User: The target is DNA polymerase III PolC-type, from Mycobacteriaceae.

Target sequence: MNFTTIDFETANPNYASVCAIGWTTVRDGRIEQQGSWLCRPPAGHRQFNSRNVQIHGISAATVAAEPTFEDRIPDLLALLSNGLPVIAHNAKFDMNVLRQALAACSRSHDVATHYCTMEWSRILLPELPKHRLPNVCEHYDIKLDNHHEAGSDALAAAKIALCLAETAEAATIAELDATATRRRYRRYG

Starting minibinder: DYSEEEWEEIKQFFQQFLQSNGYASEDGLSEEELKEYLKEFLDVFYEIDDEEFIEEFLKYFLQ

Predicted starting complex, target first:
Amino acid sequence: MNFTTIDFETANPNYASVCAIGWTTVRDGRIEQQGSWLCRPPAGHRQFNSRNVQIHGISAATVAAEPTFEDRIPDLLALLSNGLPVIAHNAKFDMNVLRQALAACSRSHDVATHYCTMEWSRILLPELPKHRLPNVCEHYDIKLDNHHEAGSDALAAAKIALCLAETAEAATIAELDATATRRRYRRYG
Amino acid sequence: DYSEEEWEEIKQFFQQFLQSNGYASEDGLSEEELKEYLKEFLDVFYEIDDEEFIEEFLKYFLQ
């Protein structure tokens, strides 16, 4: 099992307004590194909305002395270019955030392969009524100490991916995805 | 359940979401387009995916 998980927090309703980036690298089935970066959002997207702050606790004051998102781009792109598939819990959101935040800085990056632990969980754990991060963590007895903190959420998503791989009897992310695809097809036809 | 005051707060935040992401245009949105943006918004910011709630909120938003 080799992959990277990511999680983004946004300052306001605009997808480009990244204020936190969480990540975990997994190599040979083991968590290798994990961390998070705070940042000031891209220029033009730096206002903090009270609902966003209520969700994750990051305010303008929290990031006032942090690097900008643009300053973080070299480290982010180095992480995403390590040849490993990229995974997020609700990856549609995180991939859209990535694309739009980079575009706000006149950048782009093609993530060759990405997957969603929430989508895999819906397929492989159909007995669960909900498949959001805390629901799947509870199912696998994964401790989620600080939900909506980007580093904690990315780490939880990595542990979920490892547990889903065991459930699917898969040795690689590609095998996990292939197994989930086959189970989806058998259910629907 | 959400109070009437909370529904108004969600509505105002949804208006900000539409405006800030360039979804609000001078030509307006079809109801189908608006519902798709509302589904995304409620999923992301409120963790709501209940179709009945989405339909009720859409009616509230359009009144």

Advisor: All structures and binding outcomes here are computed predictions, with no experiment behind them.

User: In the first trial, F17V replaces a binder ring resting against target P13 and Y15. Is the variant predicted to bind less or more avidly than the start?

Advisor: Less avidly, as modelled, so F17 stays. V17 still touches target P13, but both it and binder E40 lose their packing against target Y15. Valine is probably too short to span this patch.

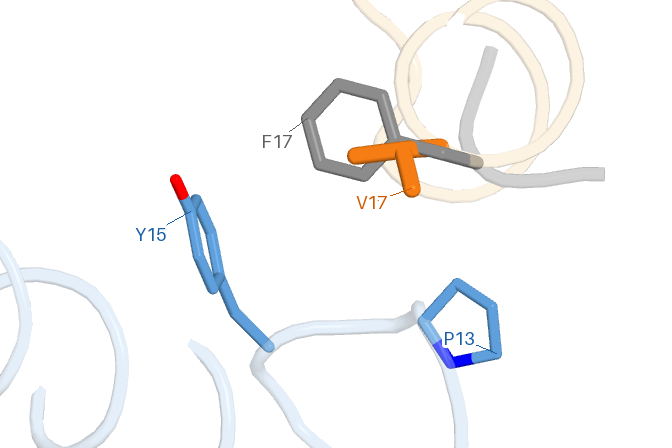
F17V beside target P13 and Y15, with the old side chain gray, the new one orange and target residues blue. These views use one predicted model apiece and draw its polar contacts as dashes; the description keeps to bonds found in a majority of the models.

User: Binder E40 lies against target Y15 and hydrogen-bonds to it. Does E40D help or hurt?

Advisor: It helps predicted binding and is carried forward. D40 leaves Y15 for a salt bridge with target K92, suggesting that the shorter acid is better placed to meet that positive charge.

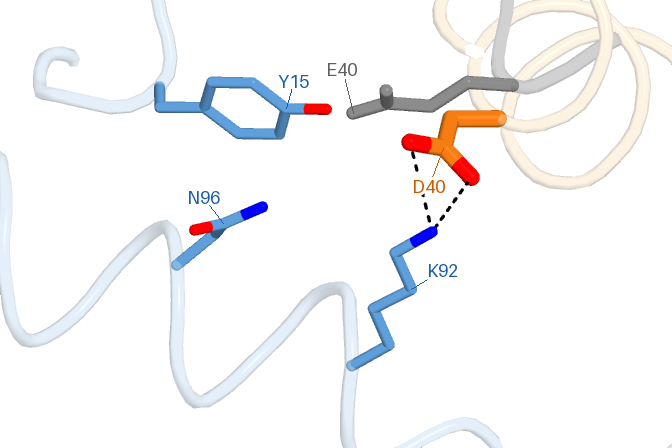
E40D with target Y15, K92 and N96.

User: Binder F45 makes a backbone hydrogen bond to target R51. Determine whether predicted binding rises after F45S.

Advisor: No, it falls in the prediction, so F45 stays. S45 keeps that bond and adds one to target N52. The binder's loop gains contacts, but its Q16 releases target N49 and its D40 releases target K92. Removing the ring may unsettle the wider interface.

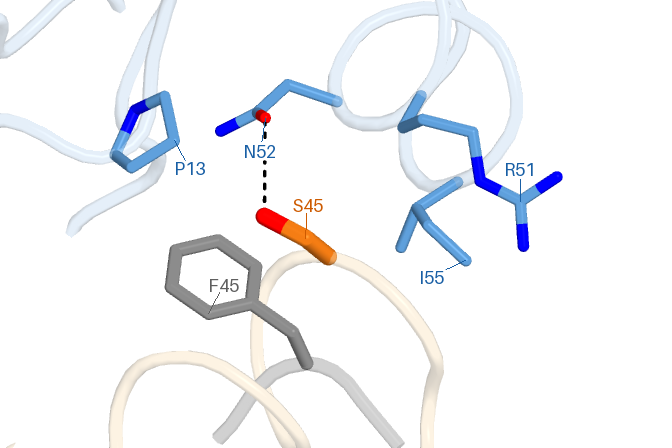
F45S with target P13, R51, N52 and I55.

User: F45W puts a larger ring at that same position by target R51. Is modelled binding enhanced?

Advisor: No, it is predicted to be essentially unaltered, and F45 remains. W45 meets target I55 but loses the R51 bond, while binder F13 parts from target N49. Gains and losses may cancel.

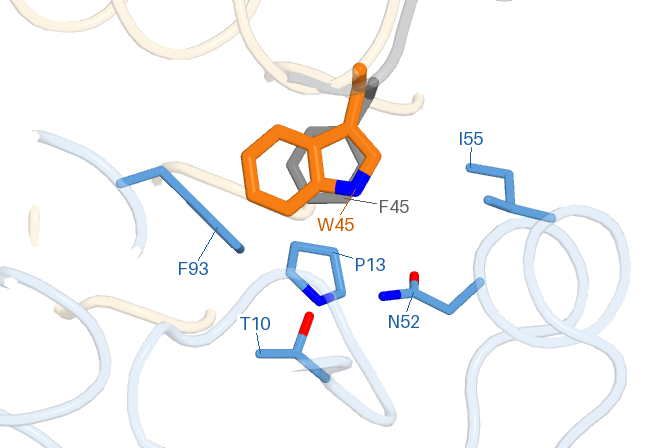
F45W with target T10, P13, N52, I55 and F93.

User: Binder D40 pairs with target K92, and binder loop residue D49 with target R122 and R132. Should D40T+D49G bind less or more avidly than the running best?

Advisor: Far less avidly, by prediction, so neither is kept. The binder shifts, T40 only grazes target N90 and F93, and G49 has no lasting partner. Losing the salt bridges is the likely cause, though this trial cannot apportion the damage.

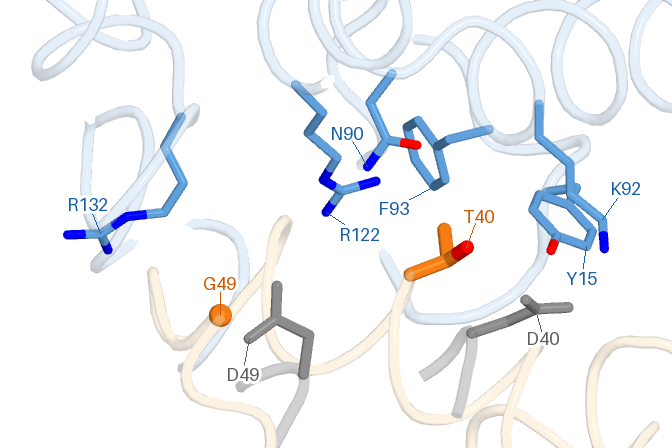
D40T+D49G with target Y15, N90, K92, F93, R122 and R132.

User: D49N alone neutralizes the binder acid facing target R122 and R132. Does it help or hurt?

Advisor: It hurts computed binding, so D49 stays. The new asparagine merely brushes those arginines. Its size is similar to aspartate's, which points to the negative charge as what matters.

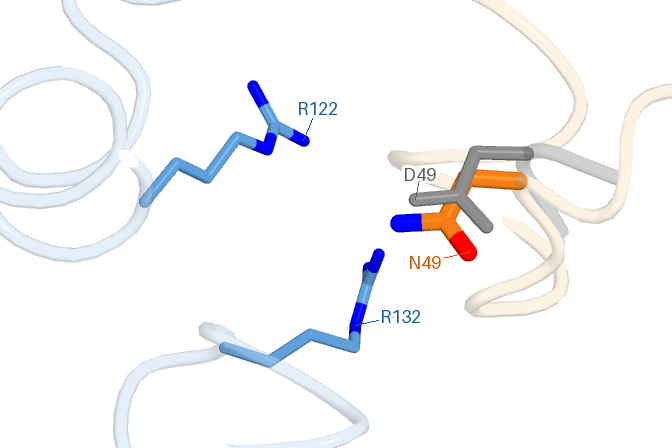
D49N with target R122 and R132.

User: Q16, in the binder's first helix, hydrogen-bonds to target N49. Does predicted binding rise after Q16E?

Advisor: No, it stays flat in the model, and Q16 is retained. E16 preserves the bond and also touches target P13. With no salt bridge formed, the added charge seems to offer little.

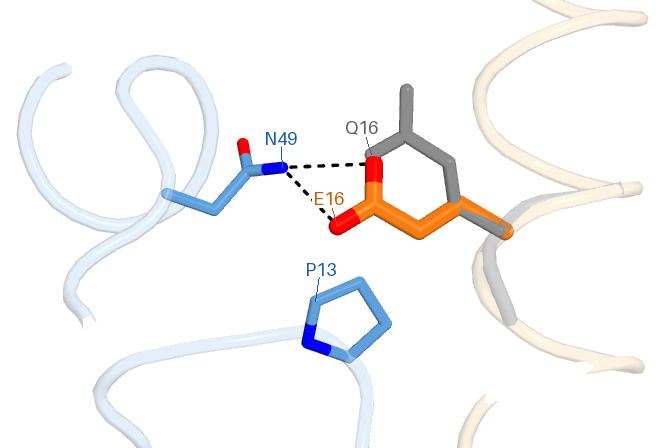
Q16E with target P13 and N49.

User: D49E lengthens the binder acid that bridges target R122 and R132. Is binding expected to be enhanced?

Advisor: No, predicted binding is essentially unaltered, so D49 remains. E49 keeps the salt bridges and leans against R132. Charge appears more important than length here.

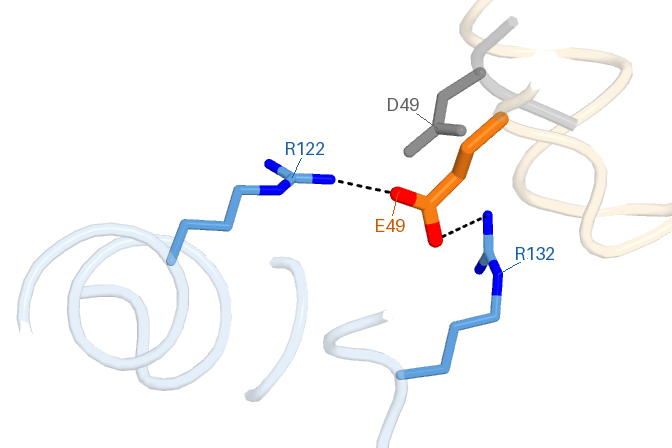
D49E with target R122 and R132.

User: Binder Q16 bonds to target N49, and binder F17 covers target P13 and Y15. Is Q16M+F17R predicted to bind less or more avidly?

Advisor: Far less avidly, as computed, and the pair is dropped. The binder cannot be placed reliably, so there are no new contacts to interpret. A charged arginine may suit the proline and tyrosine patch poorly, but its effect cannot be separated from methionine's.

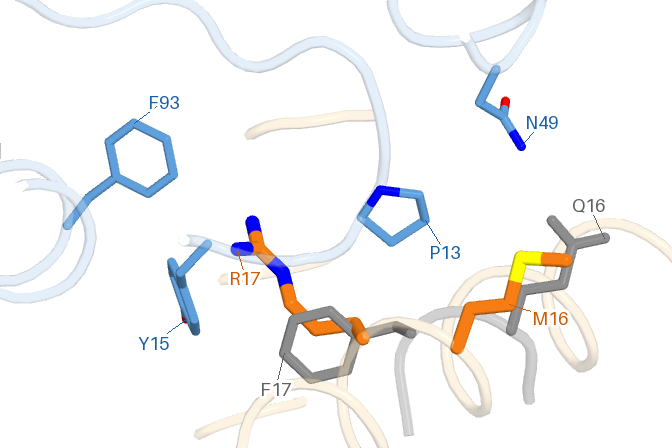
Q16M+F17R with target P13, Y15, N49 and F93.

User: Binder Q16 bonds to target N49, while binder D43 hydrogen-bonds to target N90 and holds target R132 by a salt bridge and a backbone bond. Does Q16L+D43Q help or hurt?

Advisor: It helps modelled binding, and both substitutions join the running best. The polar links give way to L16 resting on target P13 and Q43 on target M118. Packing may be worth more here than the lost bonds, though neither substitution can take the credit alone.

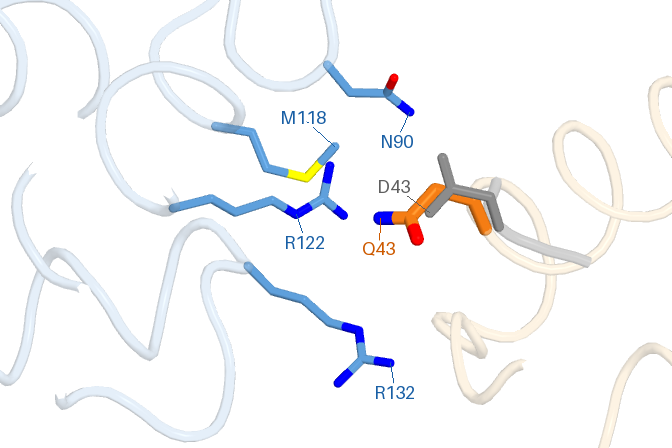
D43Q with target N90, M118, R122 and R132.

User: Binder S20 touches target N14 and makes a backbone hydrogen bond to it. Determine whether computed binding rises after S20Y.

Advisor: No, it is predicted to fall, so S20 stays. Y20 keeps the bond and spreads across target N12, P13 and N14. These contacts do not explain the decline; perhaps the ring crowds the loop.

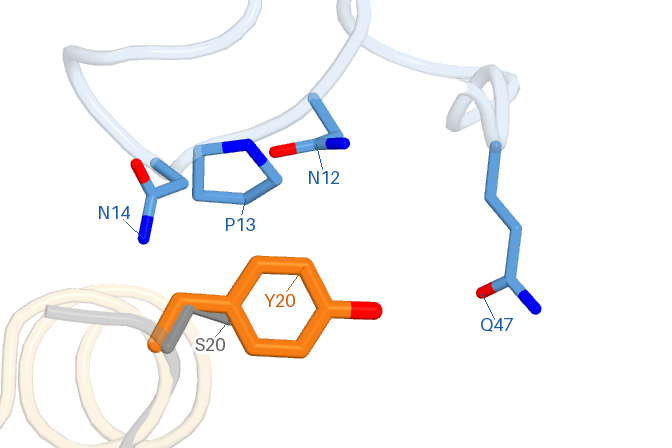
S20Y with target N12, P13, N14 and Q47.

User: V44, in the binder's second helix, sits against target F93. Does V44W enhance predicted binding?

Advisor: No, it is diminished in the model, and V44 is kept. W44 still meets F93 but gains no new partner, so the site may simply fit a compact side chain better.

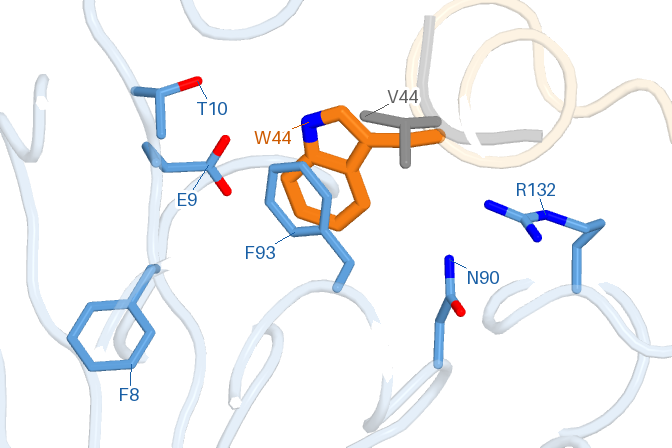
V44W with target F8, E9, T10, N90, F93 and R132.

User: Binder Y46 lies along target R51. Is Y46D expected to bind less or more avidly than the running best?

Advisor: Far less avidly, by prediction, so Y46 stays. D46 turns to hydrogen-bond with target H147 and H148, and binder D40 moves against target Y15 and F93. Binder Q43 loses target M118, and binder F45 its bond to target R51. The tyrosine probably helps hold the whole helix in position.

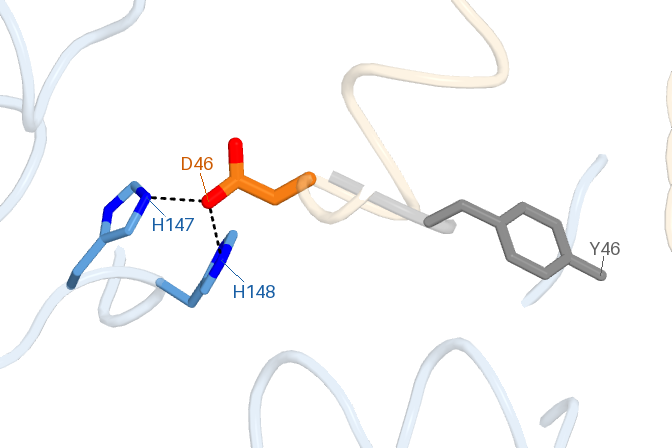
Y46D with target H147 and H148, the old binder laid onto the new pose.

User: Binder F13 contacts target P13, N49 and R51, and binder L16 also touches that proline. Does F13N+L16I help or hurt?

Advisor: Neither, in the prediction, so the running best is unchanged. Binder N13 hydrogen-bonds to target N49, and I16 stays on the proline. Binder Y23 gains contact with target Y15 and binder F45 with target N52, while binder D49 loses its bridge to target R122. These changes plausibly offset one another.

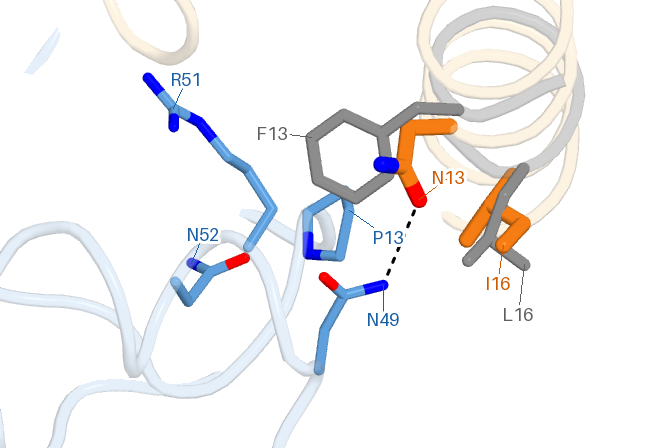
F13N+L16I with target P13, N49, R51 and N52.

User: Binder Q43 rests on target M118. Does modelled binding rise after Q43L?

Advisor: Yes, it is predicted to rise, and L43 is carried forward. Leucine nestles against target M118 and R132. Its nonpolar side chain likely suits the methionine and the hydrocarbon stretch of the arginine better than an amide does.

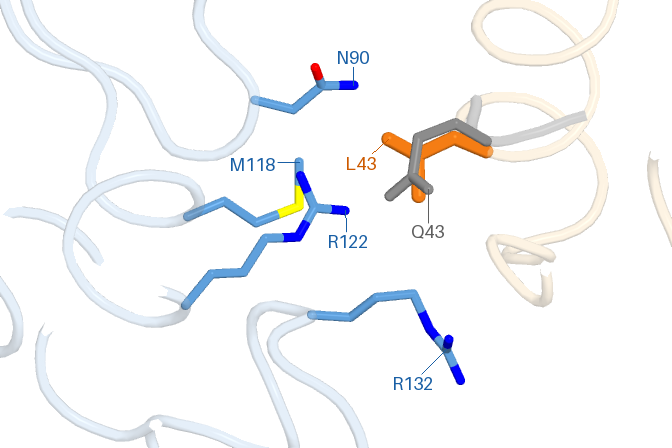
Q43L with target N90, M118, R122 and R132.

User: Which design is best overall?

Advisor: The one carrying Q16L+E40D+D43L relative to the start. Its predicted binding is far better, and its interface is modelled with confidence.

Final sequence: DYSEEEWEEIKQFFQLFLQSNGYASEDGLSEEELKEYLKDFLLVFYEIDDEEFIEEFLKYFLQ

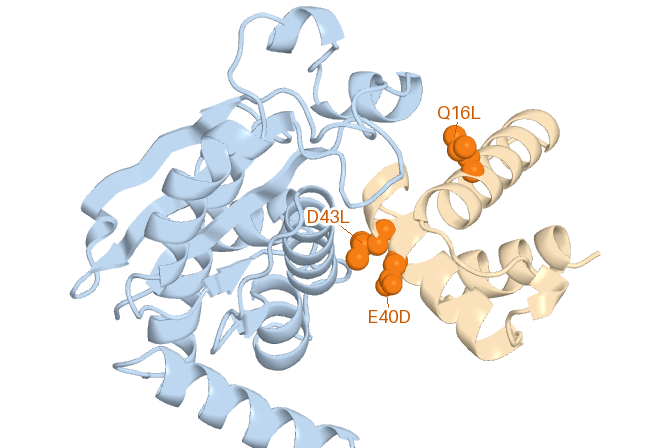
The whole final complex, with the target pale blue, the binder pale orange and side chains that differ from the start as orange spheres.

User: What does this target want from a binder?

Advisor: On the binder's first helix, the predictions favor covering the target's P13 to Y15 loop with aromatic F17 and small S20, while binder N21 hydrogen-bonds to that loop's backbone. Nonpolar L16 fits there too, though its gain comes only in a pair. Binder F13 appears replaceable, at least alongside L16I.

On the binder's second helix, they favor a short acid at 40 for target K92, leucine at 43 for target M118 and R132, compact valine at 44 for target F93, and aromatic rings at 45 and 46 near target R51. In the binder's following loop, either acid serves at 49, facing target R132.

They disfavor neutralizing binder position 49, replacing the rings at 17, 45 or 46 with small side chains, and putting bulky rings at 20 or 44, even where that adds contacts.